# Editing a nanobody against MsrA

The target is peptide methionine sulfoxide reductase MsrA, an enzyme that repairs oxidized methionine. The binder is a 126-residue nanobody, numbered sequentially rather than by an antibody scheme.

Target sequence: MSDASHDDELETATLGGGCFWCVEAVLKELDGVRSVTSGYAGGHVEDPSYEAVCRGETGHAEVVQVAFAPETIAFRDLLEVFFTIHTPTTLNREGPDVGSQYRSAVYYHNDEQRRVVESVIGELEPLYDDDIVTEVEPLETFYPAEEYHQDYFDKNPSDTYCTVNVNPKLSKLREKHAELLA

Starting binder: QVQLVESGGGLVQAGGSLRLSCAVSGRNIHRMSNGWFRQAPGKEREFVAGITAFGGTTYVADSAKGRFTISRDNAKNSVYLQMDSLKPEDTALYYCAAGYFSPDFEESEFADADYWGQGTQVTVSS

Structure prediction before any mutation:
Amino acid sequence: MSDASHDDELETATLGGGCFWCVEAVLKELDGVRSVTSGYAGGHVEDPSYEAVCRGETGHAEVVQVAFAPETIAFRDLLEVFFTIHTPTTLNREGPDVGSQYRSAVYYHNDEQRRVVESVIGELEPLYDDDIVTEVEPLETFYPAEEYHQDYFDKNPSDTYCTVNVNPKLSKLREKHAELLA
Amino acid sequence: QVQLVESGGGLVQAGGSLRLSCAVSGRNIHRMSNGWFRQAPGKEREFVAGITAFGGTTYVADSAKGRFTISRDNAKNSVYLQMDSLKPEDTALYYCAAGYFSPDFEESEFADADYWGQGTQVTVSS
Repeated sequence: MSDASHDDELETATLGGGCFWCVEAVLKELDGVRSVTSGYAGGHVEDPSYEAVCRGETGHAEVVQVAFAPETIAFRDLLEVFFTIHTPTTLNREGPDVGSQYRSAVYYHNDEQRRVVESVIGELEPLYDDDIVTEVEPLETFYPAEEYHQDYFDKNPSDTYCTVNVNPKLSKLREKHAELLA
Repeated sequence: QVQLVESGGGLVQAGGSLRLSCAVSGRNIHRMSNGWFRQAPGKEREFVAGITAFGGTTYVADSAKGRFTISRDNAKNSVYLQMDSLKPEDTALYYCAAGYFSPDFEESEFADADYWGQGTQVTVSS
């Protein structure tokens, strides 16, 4: 494609903030986000199955990997949305979902991402009563989740889990970050 | 830690009905698929019915189709097996099961459930 220079300017982020259906559904609404892929990272098992991750046997977090155009949405803006829509102060838990797979995490792709996430956490820390416990580590390997999980909210918007858990996060996105929506 | 407690078994005449209940408690139970199995004396445990965690898709074994209905009440954390038109062949110990399953799994994979109850006896007299 003649747009190779724009494709070369895409940046990738890897973020975990609870169930990846929720994080995917929110981040897909942002202007400048080109793709969001649900998957697993931060553990020790290769090619993990969803079931093994659910059992807590793999060490992986549920994450999304986001391809975005930094000229349209900065990594810092992406992080602000990310921290708005999940609770970064609860160890190994997000809402009703309990386990290390639901931990708050940022797996950075380079040193600049590390510096930005540490800066954002430093600015947010005084706003919380409890410490931010987000895991901040270099990304090693990202494993895409099974095809069933991709675009789950789009495929199942009336599912009970989605109406109870995803819709409130979308409402918060629209209330707090309307200027970033596509 | 997940616990499953079955109830509702008993003695019933052929042609009658029973409703089995399974109370589910523990972590992440809203993410689990549920199933009912049964085991008659001297036979292997066999699948009866299952319901998926998300979407609520149900599976019923051929021997029970048209007679048994599985359902789940997420507000009460309970799974039910409505058994109608009971036959003496339905006499068995009925087990509730819970586990994590891929959406592409087949009904035979319910046998790989992570958690099982102690069972409730159903006895159908002629």

The target's site combines helix residues (Trp21, Tyr50, Glu51, Cys54, Arg55, Tyr148, His149, Tyr152, Tyr161) with loop residues (Pro96, Asp97, Val98, Tyr102, Asp159). All structures and outcomes here are model predictions, untested by experiment.

Each variant is made from, and compared with, the best design so far. Edited residues belong to the binder, and the partners they touch belong to the target.

## Variant 1

Problem: In CDR1, His30 packs against Pro96 and Tyr161 and hydrogen-bonds to Asp97. Does His30 to Phe make the binder less sticky in the model?

Solution: Yes, it is predicted to be less sticky, and its placement is uncertain. Phenylalanine cannot hydrogen-bond to Asp97, which may matter in this setting.

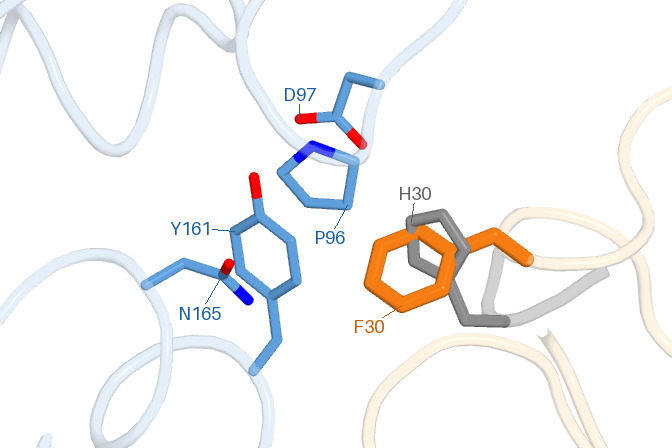
His30 to Phe near target Pro96, Asp97 and Tyr161, with the old side chain gray, the new one orange and target residues blue. In every panel, a dashed line is a polar contact in that particular model; some don't hold up in repeat predictions, and the text doesn't count them.

## Variant 2

Problem: Arg31 (CDR1) forms a salt bridge with Asp97 and hydrogen-bonds to Tyr50 and target Tyr102. In CDR3, Ser102's backbone bonds to Glu51, while Glu107 has no steady partner. Do Arg31 to His, Ser102 to Pro and Glu107 to Pro leave predicted binding better or worse?

Solution: Neither; it looks about equal, so the starting design stays. His31 hydrogen-bonds to all three of arginine's partners, Pro102 rests against Glu51, and Pro107 stays clear. Binder Asn28 trades Val98 for Asp97. Gains and losses may cancel.

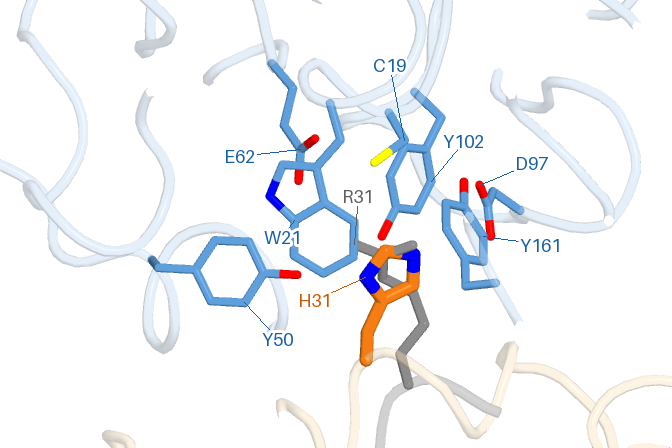
Arg31 to His near target Tyr50, Asp97 and Tyr102.

## Variant 3

Problem: Phe105 in CDR3 has no lasting contact with the target. Should Phe105 to Ala be avoided here?

Solution: Yes, predicted binding drops sharply, and no reliable pose emerges. Target contacts do not explain this.

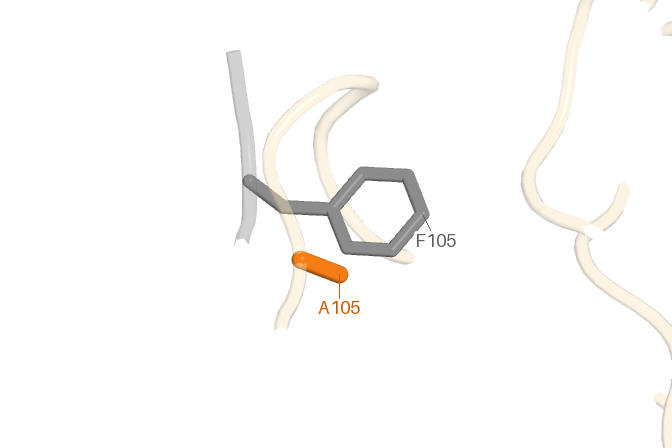
Phe105 to Ala, with no target residue close enough to draw.

## Variant 4

Problem: His30 and Arg31 both bond to Asp97, and Ser102 to Glu51. Could His30 to Phe, Arg31 to His and Ser102 to Pro together tighten the modelled hold?

Solution: Yes, a tighter hold is predicted, and all three edits carry forward. Phe30 packs against Trp21, Asp159 and Tyr161. His31 touches Trp21 and Tyr161 while bonding to Tyr50, Asp97 and target Tyr102, and Pro102 meets Glu51. Binder Asn28 switches to Asp97, and binder Phe54 trades Tyr161 for Tyr50 and Tyr148.

Phe30 fared worse alone, so context matters. Perhaps the shorter His31 lets both rings settle among the target's aromatics.

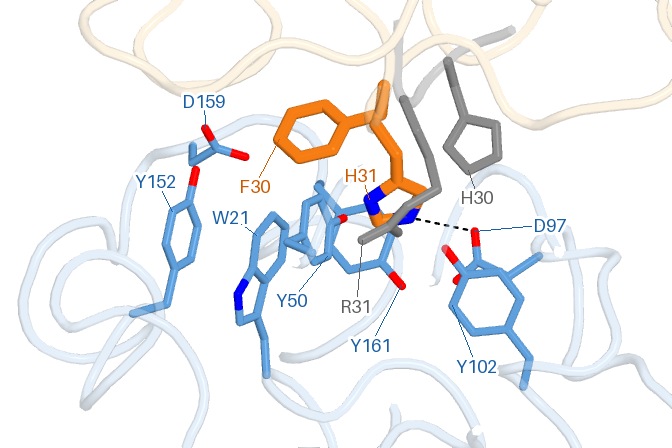
Arg31 to His and His30 to Phe near target Trp21, Tyr50, Asp97 and Tyr161.

## Variant 5

Problem: In CDR1, Arg27 grazes Cys54, Arg55 and Val98, and Asn28 bonds to Asp97. Pro102 lies against Glu51. With Arg27 to Trp, Asn28 to Val and Pro102 to Ile, does predicted stickiness fall?

Solution: Yes, steeply, and the model cannot place the binder with confidence. Valine's inability to bond to Asp97 is one possible cause.

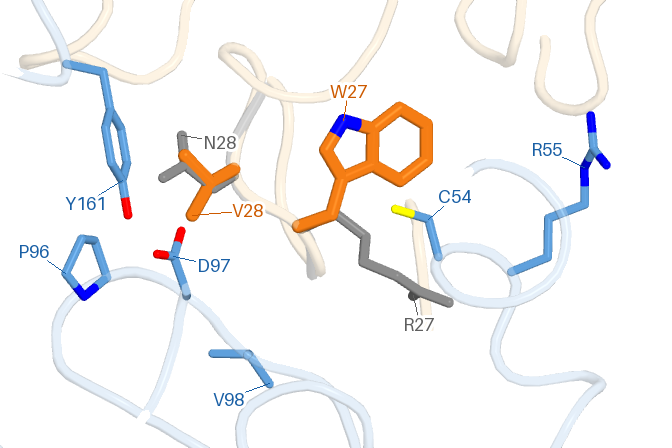
Asn28 to Val and Arg27 to Trp, overlaid on the earlier pose, near target Arg55, Asp97 and Val98.

## Variant 6

Problem: Arg27 only skims the target, Phe30 and His31 pack against Trp21 and Tyr161, and His31 bonds to Tyr50, Asp97 and target Tyr102. Is predicted binding better or worse with Arg27 to Phe, Phe30 to Ile and His31 to Tyr?

Solution: Much worse, with no dependable pose. Isoleucine lacks a flat ring, and tyrosine may crowd histidine's pocket, but neither edit is isolated.

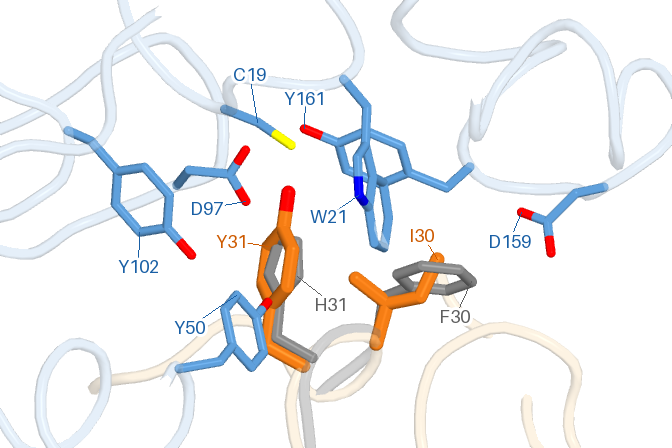
His31 to Tyr and Phe30 to Ile, overlaid on the earlier pose, near target Trp21, Asp97 and Tyr161.

## Variant 7

Problem: Asn28 bonds to Asp97. In CDR3, Pro103 packs against Tyr148 and Asp114 forms a salt bridge with Arg55. Should Asn28 to Leu, Pro103 to Lys and Asp114 to Glu be avoided?

Solution: As a set, yes: predicted binding plunges and docking is uncertain. Glutamate preserves the charge, but the other edits remove a polar group and a loop-stiffening ring, and either could matter.

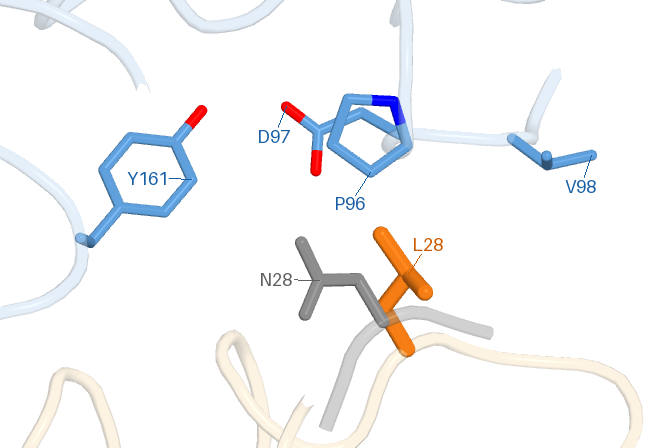
Asn28 to Leu near target Pro96, Asp97 and Val98.

## Variant 8

Problem: Phe30 sits against Trp21, Asp159 and Tyr161. Could Phe30 to Tyr give a tighter modelled hold?

Solution: Yes, the predicted hold tightens, and this becomes the best design so far. Tyr30 keeps the packing and adds hydrogen bonds to Tyr152 and Asp159. Its hydroxyl, the only difference, probably satisfies polar groups bordering the aromatic patch.

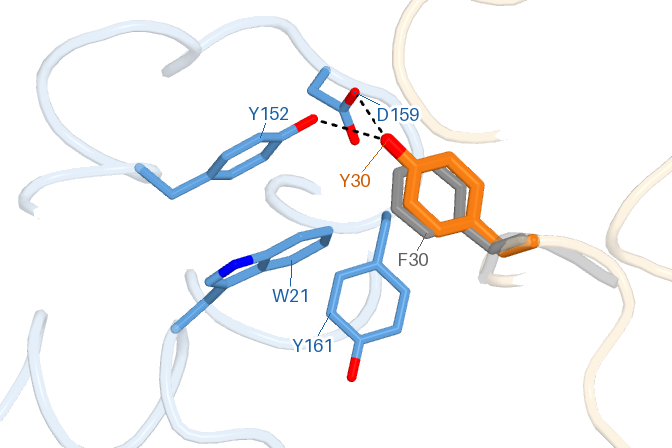
Phe30 to Tyr near target Trp21, Tyr152, Asp159 and Tyr161.

## Variant 9

Problem: Tyr30 bonds to Tyr152 and Asp159, Ala53 (CDR2) has no steady partner, and Phe101 (CDR3) brushes Glu51. Do Tyr30 to Phe, Ala53 to Pro and Phe101 to Leu reduce predicted stickiness?

Solution: Yes, it is modelled as less sticky. Phe30 still meets Trp21 and Tyr161 but loses both hydrogen bonds, while the other positions' contacts are unchanged. Given variant 8, the missing hydroxyl is the likeliest cause.

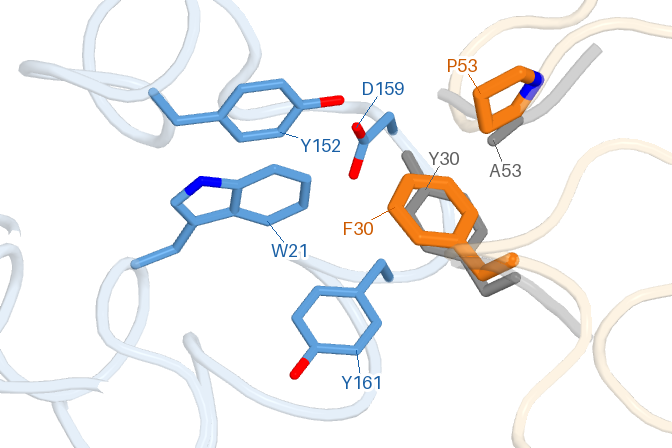
Tyr30 to Phe and Ala53 to Pro, with target Trp21, Tyr152, Asp159 and Tyr161.

## Variant 10

Problem: His31 bonds to Tyr50 and Asp97, Pro102 touches Glu51, and Phe54 (CDR2) nestles among Trp21, Tyr50, Tyr148 and His149. Do His31 to Arg, Phe54 to Leu and Pro102 to Gly leave predicted binding better or worse?

Solution: Far worse, although Arg31 regains the Asp97 salt bridge and Gly102's backbone bonds to Glu51. Leu54 gains a backbone bond to Tyr148 but loses Tyr50 and His149. Binder Tyr30 loses its Trp21 packing and Asp159 bond. The new bonds apparently cannot offset a disturbed aromatic cluster.

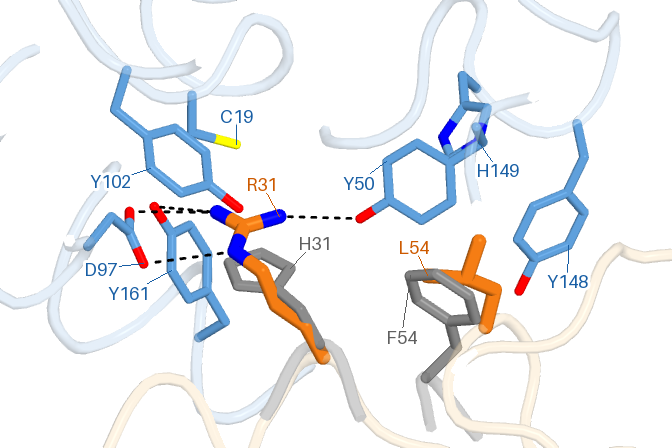
His31 to Arg and Phe54 to Leu near target Tyr50, Asp97, Tyr148 and His149.

## Variant 11

Problem: Gly26 (CDR1) lightly touches Val98, Phe54 occupies its aromatic pocket, and Pro103 rests on Tyr148. Should Gly26 to Glu, Phe54 to Leu and Pro103 to Phe be avoided?

Solution: Together, yes: predicted binding falls heavily, without a settled pose. Changing both residues that pack against Tyr148 may undermine that side of the interface.

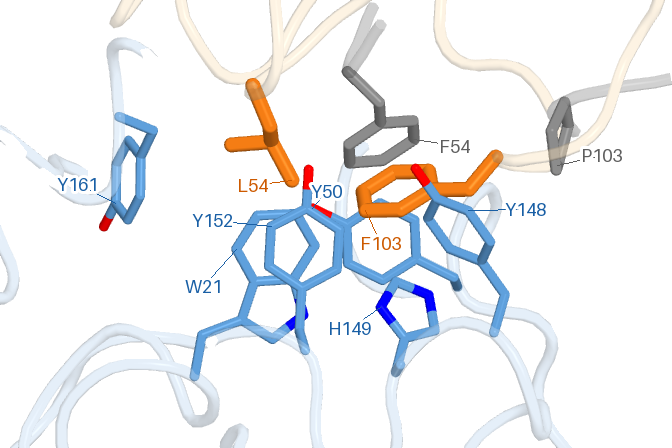
Phe54 to Leu and Pro103 to Phe near target Trp21, Tyr148 and His149.

## Variant 12

Problem: Asn28 bonds to Asp97, while Phe54 and Pro103 share Tyr148. Could Asn28 to Asp, Phe54 to Gly and Pro103 to Ala tighten the modelled hold?

Solution: No, the predicted hold is far looser and the position unclear. Glycine would empty the pocket, and Asp28 could repel Asp97.

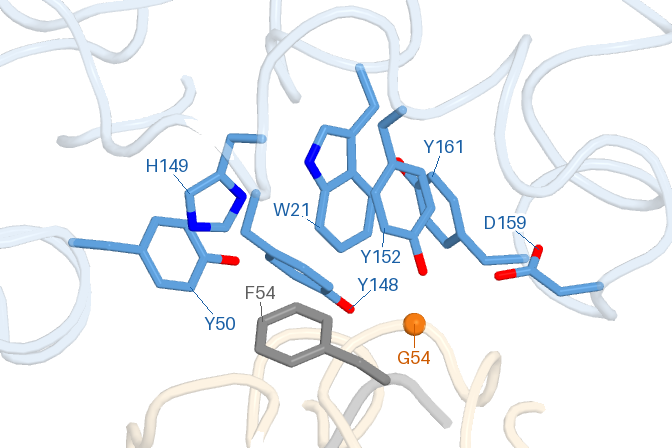
Phe54 to Gly near target Trp21, Tyr50, Tyr148 and His149.

## Variant 13

Problem: Phe54 lies among aromatic rings, Pro102 meets Glu51, and Asp114 pairs with Arg55. With Phe54 to Glu, Pro102 to Gln and Asp114 to Ser, is the modelled binder less sticky?

Solution: Yes, it is predicted to be much less sticky, with no trustworthy pose. Burying a charge and giving up a salt bridge are both plausible costs.

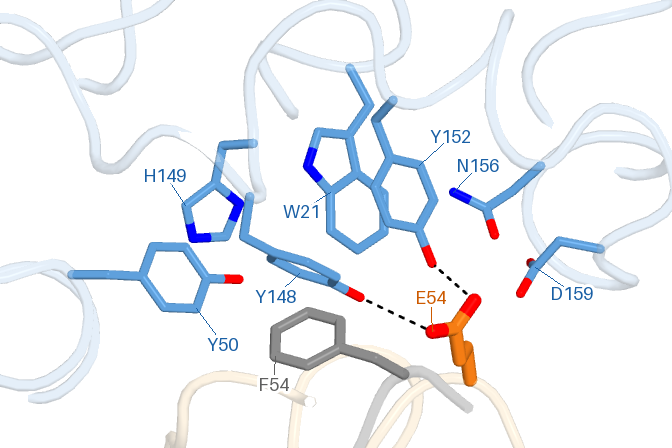
Phe54 to Glu near target Trp21, Tyr50, Tyr148 and His149.

## Variant 14

Problem: Arg27 now bonds to the backbone of target Cys54, binder Phe54 fills its pocket, and Pro102 touches Glu51. Is predicted binding better or worse with Arg27 to Tyr, Phe54 to Lys and Pro102 to Glu?

Solution: Far worse, and the pose is unresolved. Lysine may fill the pocket poorly, and Glu102 would face a like charge on Glu51.

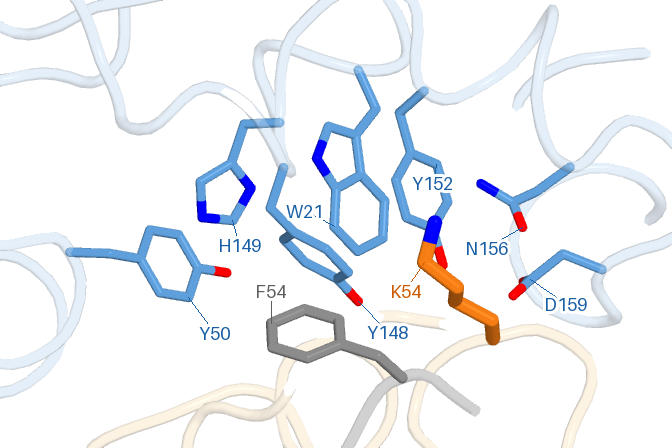
Phe54 to Lys near target Trp21, Tyr50, Tyr148 and His149.

## Variant 15

Problem: Ser33 (CDR1) and Phe105 lack steady partners, and Phe101 grazes Glu51. Should Ser33 to Ala, Phe101 to Leu and Phe105 to Ala be avoided?

Solution: No, they boost predicted binding and all carry forward. Their target contacts are unchanged and offer no explanation. Ala105 fared very poorly alone in the starting design, so its effect seems to depend on surrounding residues, perhaps through loop shape.

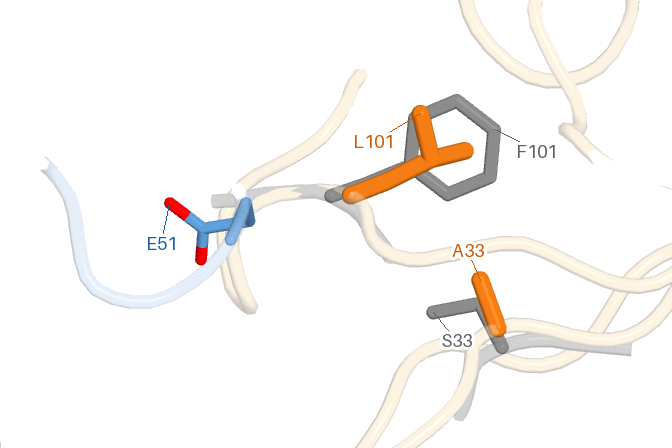
Phe101 to Leu and Ser33 to Ala, with target Glu51.

## Variant 16

Problem: Asn28 bonds to Asp97, while Leu101 brushes Glu51 and Pro102 packs against it. Could Asn28 to Met, Leu101 to Phe and Pro102 to Phe tighten the modelled hold?

Solution: No, the predicted hold is much looser, with no convincing placement. Phe101 was tolerated earlier, so suspicion falls more on the lost Asp97 bond or the bulk at 102.

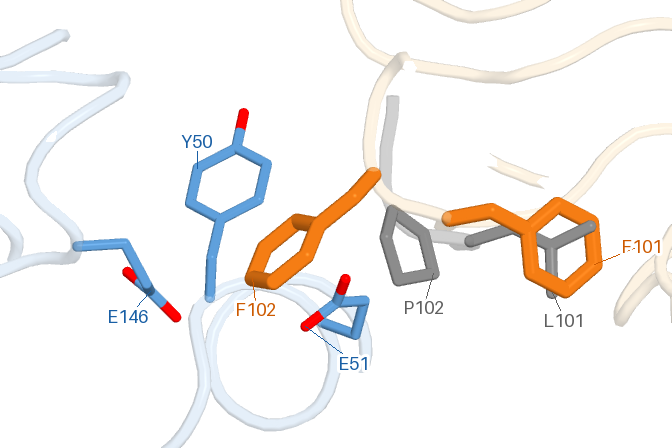
Pro102 to Phe and Leu101 to Phe near target Tyr50 and Glu51.

## Variant 17

Problem: Phe54 packs against Trp21, Tyr50, Tyr148 and His149. Does Phe54 to Met alone lower predicted stickiness?

Solution: Yes, greatly. Met54 keeps the other partners but loses Tyr50, and extra packing by binder Tyr30 and His31 does not compensate. This isolated edit suggests that the pocket needs a ring's shape as well as hydrophobicity.

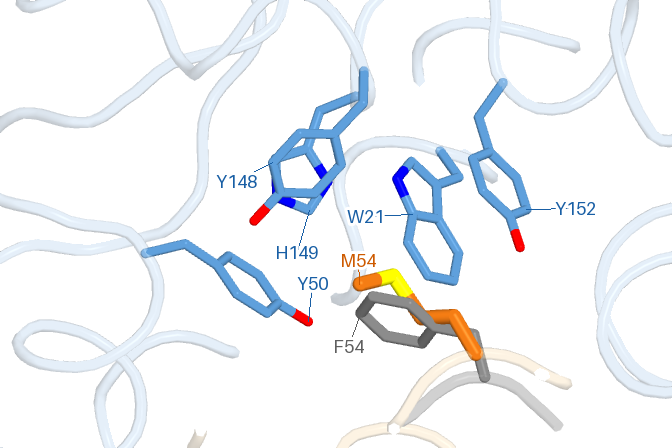
Phe54 to Met near target Trp21, Tyr50, Tyr148 and His149.

## Variant 18

Problem: Phe54 sits in its pocket, Leu101 skims Glu51, and Asp114 pairs with Arg55. Do Phe54 to Tyr, Leu101 to Asn and Asp114 to Arg leave predicted binding better or worse?

Solution: Much worse, with no credible pose. Arg114 could repel Arg55, and the added hydroxyl might not fit the pocket; their effects cannot be separated.

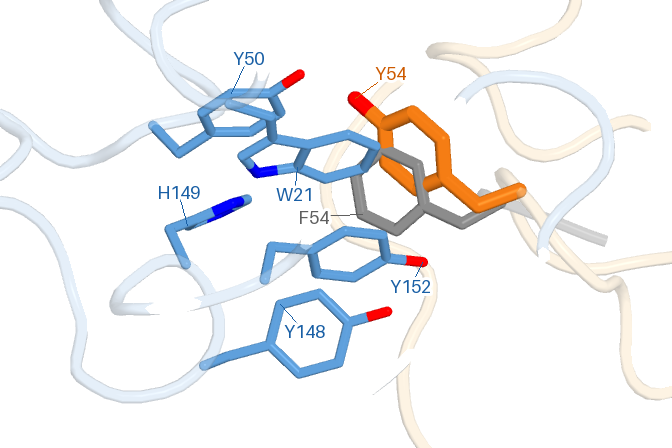
Phe54 to Tyr, overlaid on the earlier pose, near target Trp21, Tyr50, Tyr148 and His149.

## What the target wants

Variant 15 is the best overall, with a confidently modelled interface and far better predicted binding than the start. It carries His30 to Tyr, Arg31 to His, Ser33 to Ala, Phe101 to Leu, Ser102 to Pro and Phe105 to Ala.

Final binder: QVQLVESGGGLVQAGGSLRLSCAVSGRNIYHMANGWFRQAPGKEREFVAGITAFGGTTYVADSAKGRFTISRDNAKNSVYLQMDSLKPEDTALYYCAAGYLPPDAEESEFADADYWGQGTQVTVSS

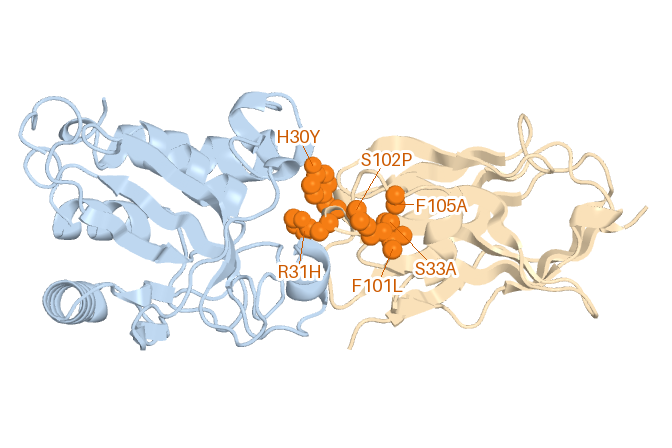
The final complex, with the target pale blue, the binder pale orange and side chains that differ from the start as orange spheres.

The predictions favor rings in the binder facing the target's aromatic cluster. Tyr30 packs against Trp21 and Tyr161 and bonds to Asp159. His31 supplies a compact polar ring for Tyr50 and Asp97, and Phe54 fits among Trp21, Tyr50, Tyr148 and His149. Single edits support Tyr over Phe at 30 and Phe over Met at 54.

Around this core, the favored design bonds Asn28 to Asp97, packs Pro102 against Glu51 and Pro103 against Tyr148, and pairs acidic Asp114 with Arg55. These positions were changed only in groups, so their individual importance is less certain. Binder Tyr100, never edited, lies across Glu51, Cys54 and Arg55.

The predictions argue against replacing Phe54, stripping the hydroxyl from Tyr30 and, more tentatively, placing like charges opposite Asp97, Glu51 or Arg55. They also caution against judging an edit out of context, even at a position that does not touch the target.